# Reading a minibinder interface on an FCP1 homology domain protein

The target is an FCP1 homology domain-containing protein from candidate division MSBL1, and the sequence used may be just one domain of it.

Target sequence: MEKSKMAEEGKTESSPSLGDEKFEKNLKVGLDVDGVLCEREVTRTPEECVGVERSRVPVPSHEHEIYIVSSRTKDMGEETRVWLAENGVEYEKLILLEEDSFEGLSEGEIEEKQASFKASAVSELDLDVYVEDQPNVRDHLREHCPDCIVLSPSEAQKAWRFSGYEAD

Starting binder, a helical minibinder of 76 residues: QSLAEQKNELEIQVQMLEKMVRKLSKQKGRSLEFTERVVSRAKSILKEAKRKGLFLEGAAQLRQLKDDFLAVLNGQ

The two are predicted to dock like this:
């Protein structure tokens, strides 16, 4: 059986109902947590997940399939899920780094694992759009994942405003 | 908002619309010809906006194209 970095499956199978005129969700959108959905840019421990301020980046869950792709380790999973729920974030799946914790890892090891993880998540989920706060990571993803539209948080805010906004 | 920002925003919107058009058209069994016509129109809007420097007008045209496309797919 293939090893997978994606341990959770949140989507419920259902049959289409007769007469449903709504389309399925349009695109697959990946959103990081740190620096994207919340104001904290670097999170290393479960305690650091608690009470963090929600950013202004909208989550367009009524239009798109939302995948939360977080470089947080598994030991932060519960706190991350609670925070997302408290802030009304609706999503298909929360994908975390496969490492149990950052304990015992050097900064170089952490950076390597996080970079590899993000590119893998984009590819394996076949994400159409991915929002990333770090410019160097965005450049890396554009190079390795050319079919994915990689946006900054500011660009995402403007992109989602377009979906429901008339121009001034 | 600067012209550079307006241009970048329109470029992103065209890229996203292209992906949406291809995905939804395939789901509804629309022809390749139909799909390429809509995508070509979206790219033409961007090209004209770049030529004229009128990115807000381009954005409005793109929103109308998106609305028209969705109306066709919904049988409207």
């Amino acid at each position: 059986m293939e090893k997978s970095k994606m341990a959770e499956e949140g989507k419920t199978e259902s049959s289409p109902s007769l007469g449903d005129e709504k389309f399925e969700k349009n695109l697959k959108v990946g959103l990081d947590v740190d620096g994207v959905l919340c104001e904290r840019e670097v999170t290393r421990t479960p305690e650091e997940c608690v009470g963090v301020e929600r950013s202004r980046v909208p989550v367009p869950s009524h239009e798109h399939e939302i995948y939360i792709v977080s470089s947080r380790t598994k030991d932060m999973g519960e706190e991350t899920r609670v925070w997302l729920a408290e802030n009304g974030v609706e999503y298909e799946k929360l994908i975390l780094l496969e490492e149990d914790s950052f304990e015992g890892l050097s900064e170089g090891e952490i950076e390597e694992k996080q970079a590899s993880f993000k590119a893998s998540a984009v590819s394996e989920l076949d994400l159409d759009v991915y929002v990333e706060d770090q410019p160097n990571v965005r450049d890396h993803l554009r190079e390795h994942c050319p079919d994915c539209i990689v946006l900054s948080p500011s660009e995402a805010q403007k992109a989602w405003r377009f979906s429901g906004y008339e121009a001034d | 908002q600067s012209l550079a920002e307006q241009k970048n925003e329109l470029e992103i919107q065209v890229q996203m619309l292209e992906k949406m058009v291809r995905k939804l058209s395939k789901q509804k069994g629309r022809s390749l010809e139909f799909t390429e016509r809509v995508v070509s129109r979206a790219k033409s809007i961007l090209k004209e906006a770049k030529r004229k420097g009128l990115f807000l007008e381009g954005a409005a045209q793109l929103r109308q194209l998106k609305d028209d496309f969705l109306a066709v797919l919904n049988g409207q």

The target's site includes helical residues E155, K158, A159, W160 and F162, strand residues V129, I149 and L151, and loops around N26, E63 and D128. The binder faces it with helices 1 and 3.

Every structure and outcome here is computed, and none is measured. Each design edits the binder and is compared with the working design, the best so far, which it replaces only if predicted to be better.

## Q13M

Q13, in helix 1, hydrogen-bonds to the backbone of target A159 and rests against target F162. Is Q13M likely to hurt the interaction?

Result: No, predicted binding stays about the same, and Q13 is kept. Methionine gives up the hydrogen bond but still meets F162, so nonpolar contact may make up for the loss.

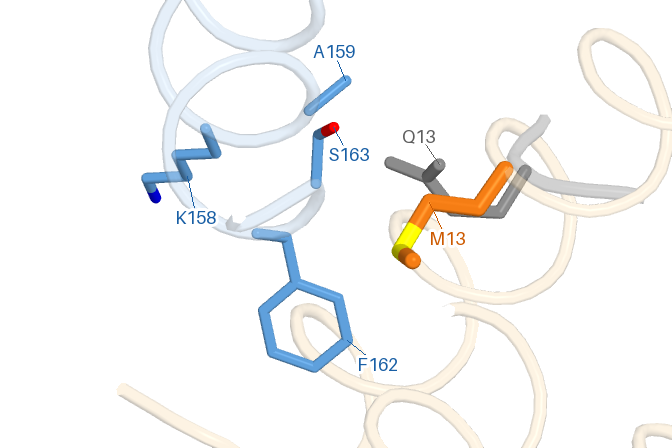
Q13M beside target A159 and F162, with the old side chain gray, the new one orange and target residues blue. The close-ups each come from a single predicted structure, whose polar contacts are dashed; the text goes by what most predictions agree on, which may be fewer bonds.

## E5R and R63K

E5, in helix 1, grazes target K158, while R63, in helix 3, lies against target F162. Could E5R with R63K boost binding?

Result: No, the pair is predicted to reduce binding and is dropped. K63 keeps the F162 contact and binder K66 joins it, but R5 puts a positive charge near K158. Repulsion is a plausible cause, though neither edit is tested alone.

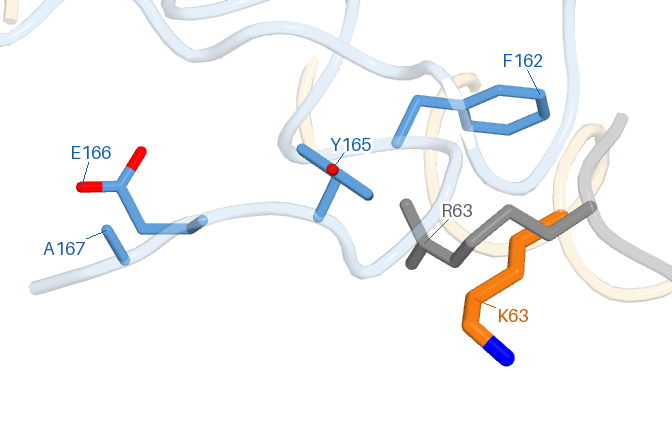
R63K with target F162, Y165, E166 and A167.

## Q15R and L62R

Q15, in helix 1, touches target I149, and L62, in helix 3, touches target F162. What would you expect Q15R with L62R to do?

Result: They weaken predicted binding and are not kept. R15 still meets I149, but R62 lies against target R161, like charge beside like, which may be unfavorable. The binder shifts: its L17 reaches F162, its M20 reaches target L27, and its R63 leaves F162.

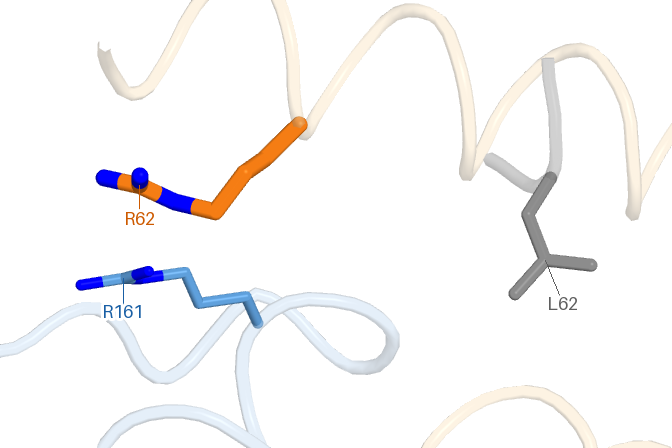
L62R near target R161, with the old binder laid onto the new pose.

## M20I and Q27R

In helix 1, M20 sits against target N26, and Q27 has no lasting contact. Are M20I and Q27R likely to hurt the interaction?

Result: No, they are predicted to help, and both enter the working design. I20 touches target L27 as well as N26, R27 hydrogen-bonds to the backbone of target K25, and binder K66 gains contact with target F162. A branched nonpolar side chain and a long hydrogen-bond donor both seem suited to this loop, but their shares cannot be separated.

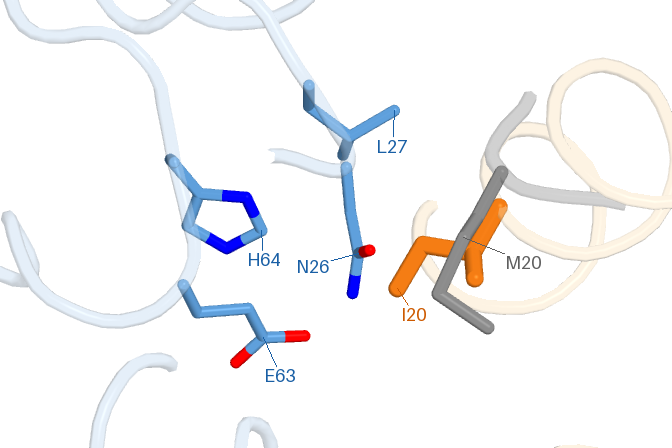
M20I with target N26, L27, E63 and H64.

## L62V

L62, in helix 3, leans on target F162. Could the smaller valine of L62V strengthen binding?

Result: Yes, predicted binding improves, and V62 is carried forward. Valine makes no lasting target contact, and binder K66 loses its contact with F162, so the contacts do not explain the gain.

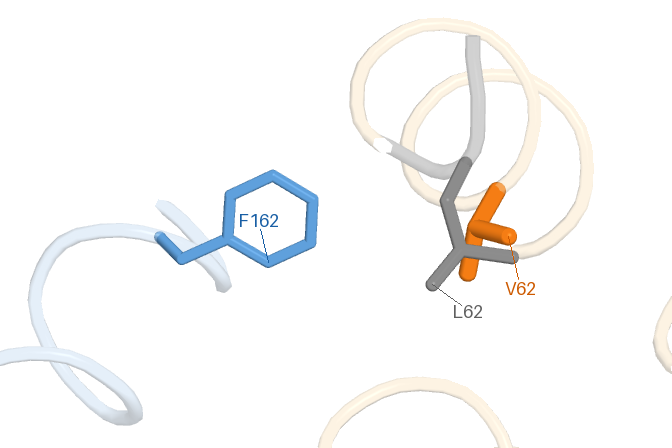
L62V beside target F162.

## E9T and A59M

E9, in helix 1, now lies against target K158 and forms a salt bridge with it. A59, in helix 3, has no stable contact. What might E9T with A59M do?

Result: They strengthen predicted binding, and both join the working design. T9 touches K158 without the salt bridge, M59 reaches target F162, and binder Q13 settles against target A159. Covering an aromatic ring with methionine could outweigh a lost surface charge pair, although neither edit is isolated.

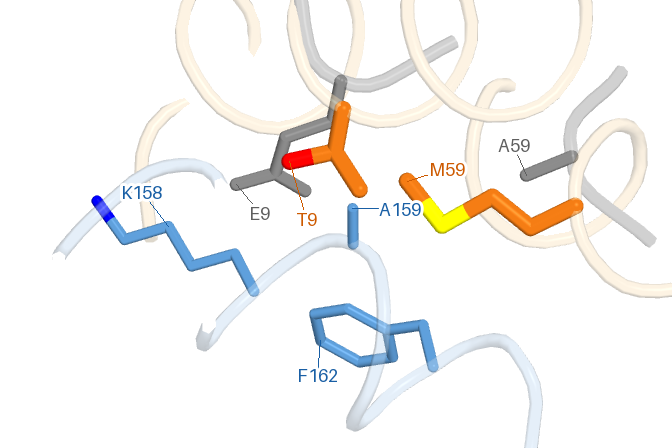
E9T and A59M with target K158, A159 and F162.

## I20H and K23H

In helix 1, I20 rests on target N26 and L27, and K23 forms a salt bridge with target D128. Would I20H with K23H hurt the interaction?

Result: Yes, predicted binding falls sharply, and both are discarded. H20 touches target E63 instead, and H23 meets L27 with no bridge to D128. Histidine is more polar than isoleucine, and shorter than lysine and usually uncharged, so either edit could be costly.

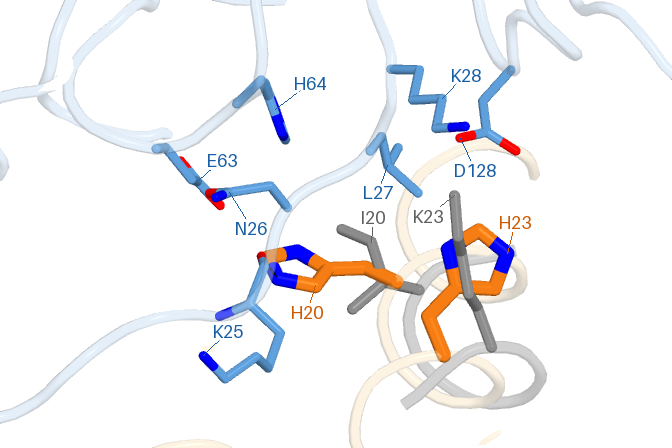
I20H and K23H with target N26, L27, E63 and D128.

## K19S and I20L

K19, in helix 1, lies along target D128 and I149 and hydrogen-bonds to the backbone of target D147. Its neighbor I20 touches target N26 and L27. Could K19S with I20L boost binding?

Result: No, modelled binding is weaker, so K19 and I20 remain. L20 keeps the same partners, while S19 only brushes L27, D128 and I149 and loses the hydrogen bond. Serine's short reach is the likelier cause, but the pair cannot prove it.

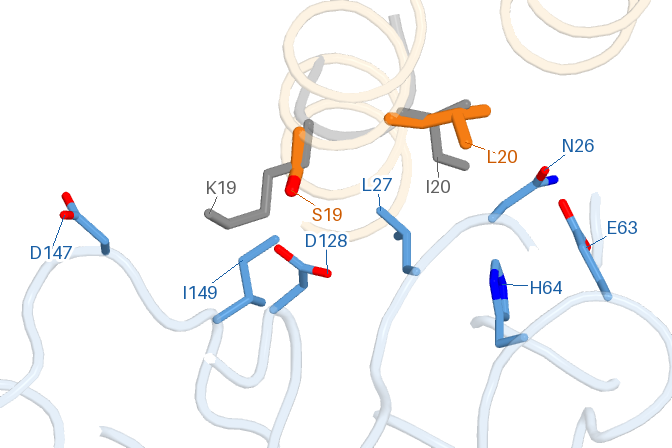
K19S and I20L with target N26, L27, D128, D147 and I149.

## M16W

M16, in the middle of helix 1, nestles against target V129 and W160. What would you expect from the larger side chain of M16W?

Result: Predicted binding is much weaker, and M16 stays. W16 keeps those partners and adds target L27, H64 and L151. Binder K19 gains L27, while I20 loses target N26. The rigid ring may crowd a space that flexible methionine fits, so more contact need not mean a better fit.

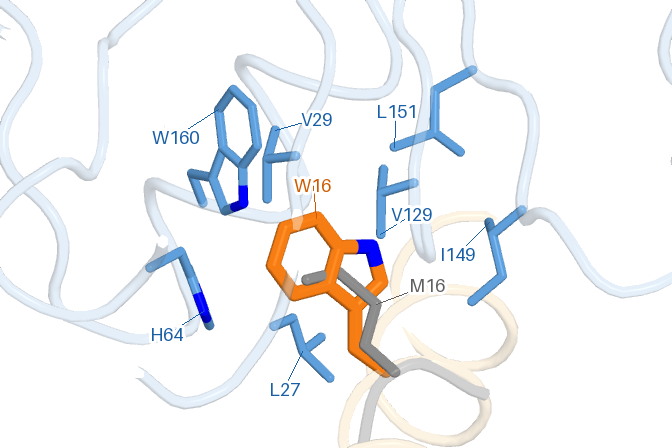
M16W among target L27, H64, V129, L151 and W160.

## I12M

I12, in helix 1, fits against target L151, E155 and A159. Is I12M likely to hurt the interaction?

Result: Yes, the predicted loss is large, and I12 is retained. M12 still touches L151 and E155 but not A159. Both side chains are nonpolar, which suggests that isoleucine's branched shape matters here.

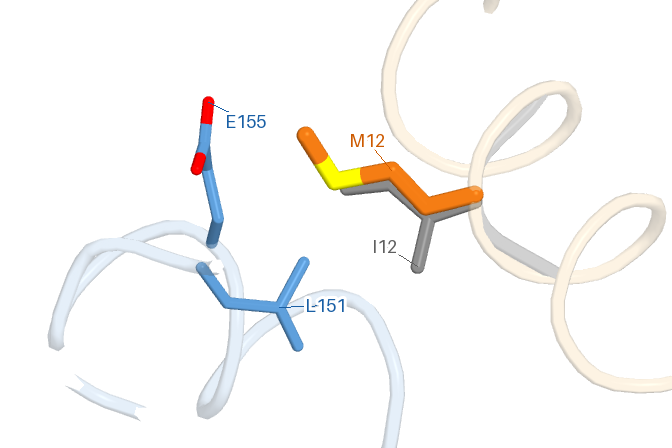
I12M with target L151 and E155, with the old binder laid onto the new pose.

## N74I

N74, near the end of helix 3, has no lasting target contact in the working design. Could N74I improve binding?

Result: No, computed binding drops steeply, and the edit is left behind. The binder repositions, with I74 against target L27, V129 and W160 and a backbone hydrogen bond to target H64, while binder M59 leaves target F162. The new nonpolar side chain may compete for the patch that M16 and I20 normally occupy.

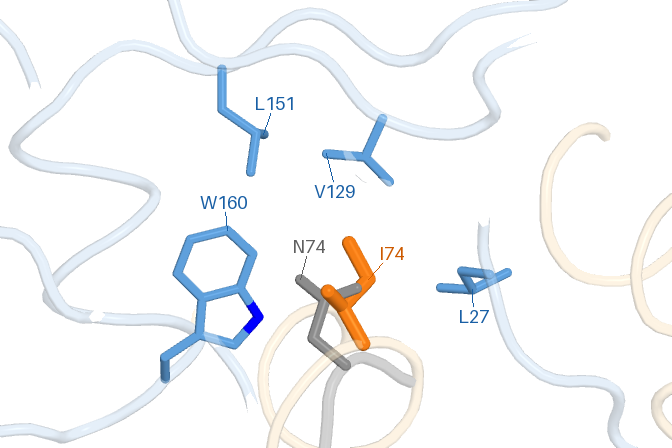
N74I with target L27, V129, L151 and W160, with the old binder laid onto the new pose.

## Q15Y and L24F

In helix 1, Q15 now only skims target I149, and L24 rests on target N26. What might Q15Y with L24F do to binding?

Result: They are predicted to weaken it, and neither is kept. Y15 lies against I149, F24 still meets N26, and binder K23 presses against target D128. However, binder Q13 loses its packing on target A159, and R27 loses its hydrogen bond to target K25. Either ring might disturb the helix's seating.

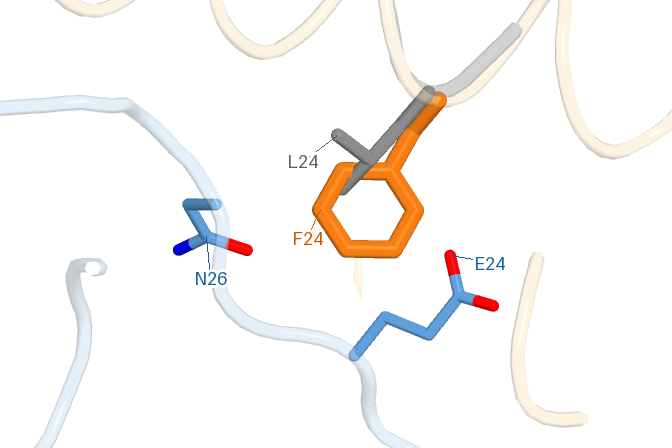
L24F with target E24 and N26, with the old binder laid onto the new pose.

## R63Q

R63, in helix 3, now makes only glancing contact with target F162. Would removing its charge with R63Q hurt the interaction?

Result: No, predicted binding is about level, and the working design is unchanged. Q63 has no steady partner, suggesting that the arginine contributes little.

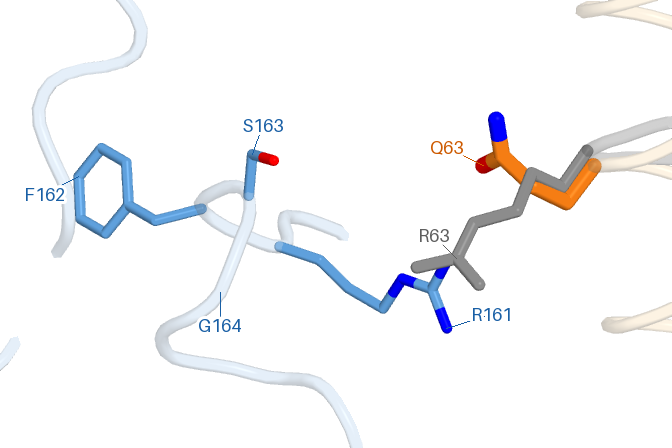
R63Q near target R161, F162, S163 and G164.

## R63L

The same R63, at the edge of target F162, can be made nonpolar. Could R63L boost binding?

Result: No, modelled binding hardly moves, so R63 stays. L63 just brushes target F162 and S163, and the position probably lies too far out for its chemistry to matter much.

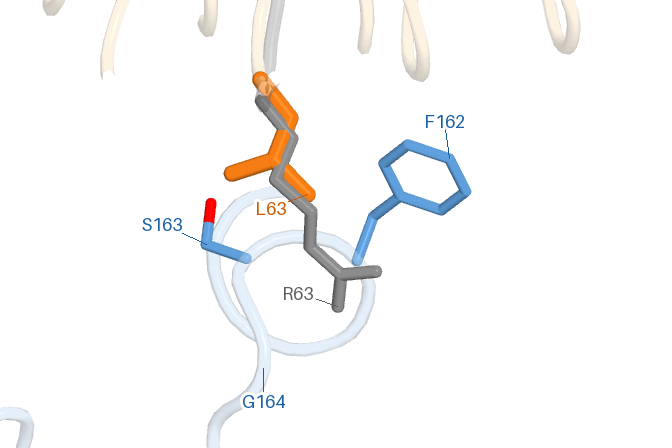
R63L near target F162, S163 and G164.

## Q15R

Q15, lightly touching target I149 from helix 1, is now edited alone. What would you expect Q15R to do?

Result: Predicted binding is about the same, and Q15 remains. R15 lies against I149, while binder Q13 loses its packing on target A159. This points toward L62R as the problem in the earlier pair, although the working design has changed since then.

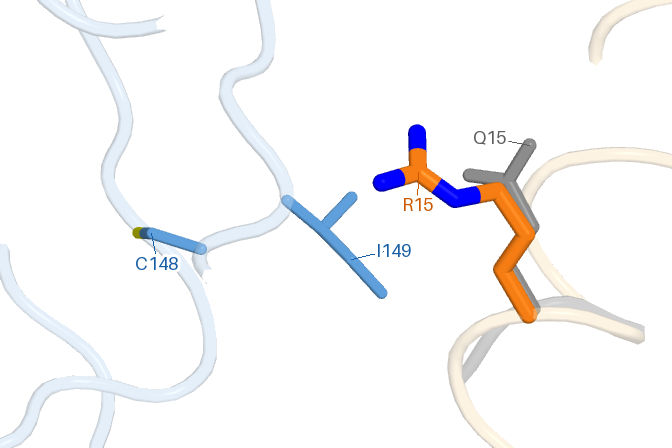
Q15R with target C148 and I149.

## Q15F

Q15 has only that light contact with target I149, a nonpolar strand residue. Is Q15F likely to hurt the interaction?

Result: Yes, predicted binding is far weaker, and the edit is dropped. F15 does settle on I149, so the contacts do not explain the loss. Taken with the tyrosine and arginine designs, it hints that this position tolerates flexible polar side chains better than rings.

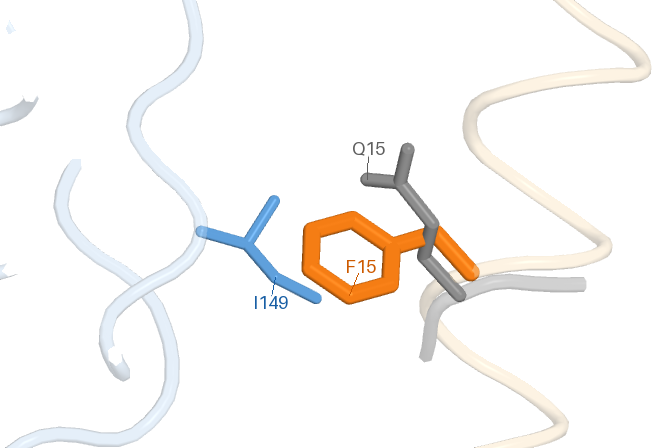
Q15F beside target I149.

## M16W and K66F

M16, in helix 1, touches target V129 and W160, and K66, in helix 3, forms a salt bridge with target E63. Could M16W with K66F strengthen binding?

Result: No, predicted binding is much weaker, and both are set aside. The binder shifts, with W16 touching target V129, I149, L151, A159, W160 and F162, and F66 trading the salt bridge for F162. Binder E5 loses its bridge to target K158, N8 loses its hydrogen bond to target E155, and Q13's hydrogen bond moves from the backbone of A159 to that of K158. M16W alone is similarly costly, so K66F's own effect is unclear.

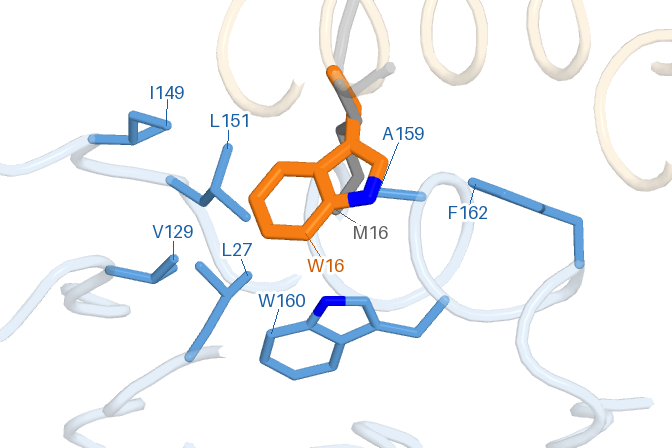
M16W among target V129, I149, L151, A159, W160 and F162, with the old binder laid onto the new pose.

## M59F and N74S

In helix 3, M59 lies on target F162, and N74 has no stable partner. What would you expect from M59F with N74S?

Result: Predicted binding barely changes, and the working design stands. F59 also meets F162, and S74 stays clear of the target. Each edit seems to preserve the old residue's role.

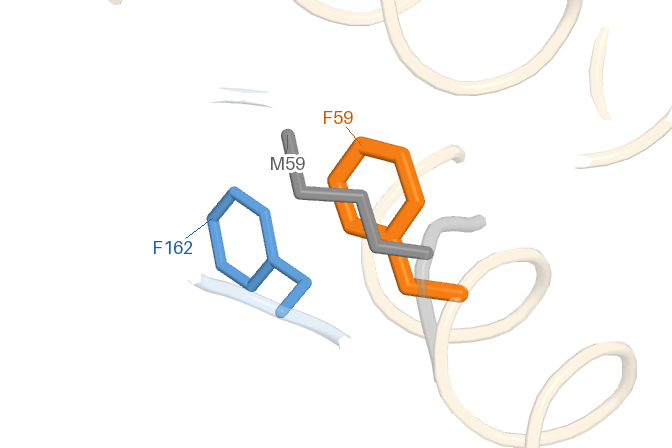
M59F beside target F162.

## What this target wants from a binder

The best design overall carries E9T, M20I, Q27R, A59M and L62V. It is predicted to bind far better than the starting binder, with a confidently modelled interface.

Final sequence: QSLAEQKNTLEIQVQMLEKIVRKLSKRKGRSLEFTERVVSRAKSILKEAKRKGLFLEGMAQVRQLKDDFLAVLNGQ

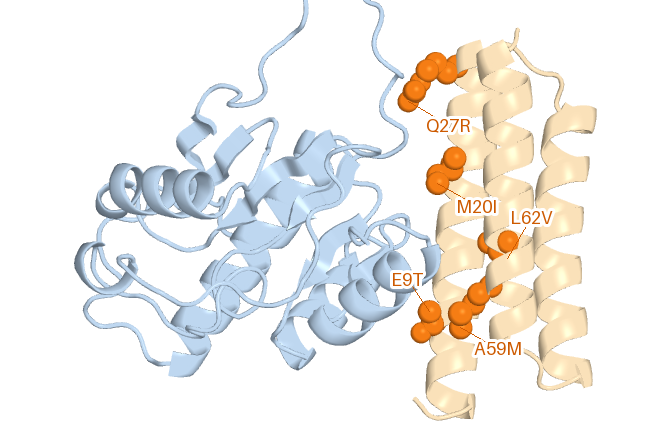
The whole final complex, with the target pale blue, the binder pale orange and side chains that differ from the start as orange spheres.

The predictions favor a well-fitted nonpolar stripe on binder helix 1: branched I12 against target L151 and A159, flexible M16 against target V129 and W160, and I20 against target N26 and L27. From helix 3, they favor methionine or phenylalanine at 59 on target F162, and valine over leucine at 62.

Around this core, the favored design offers long, positive side chains to the target's loops: K19 to D128 and the D147 backbone, K23 to D128, R27 to E24 and the K25 backbone, and K66 to E63. At the other end, binder E5 pairs with target K158, T9 rests against that lysine, and N8 hydrogen-bonds to target E155. Most of these polar contacts are not tested singly. Binder position 63 is tolerant, and 13 accepts methionine.

The clearest things to avoid in the binder are methionine at 12, phenylalanine at 15, tryptophan at 16 and isoleucine at 74. Paired edits also argue, less firmly, against shortening K19 or K23 and against placing positive charge beside target K158 or R161.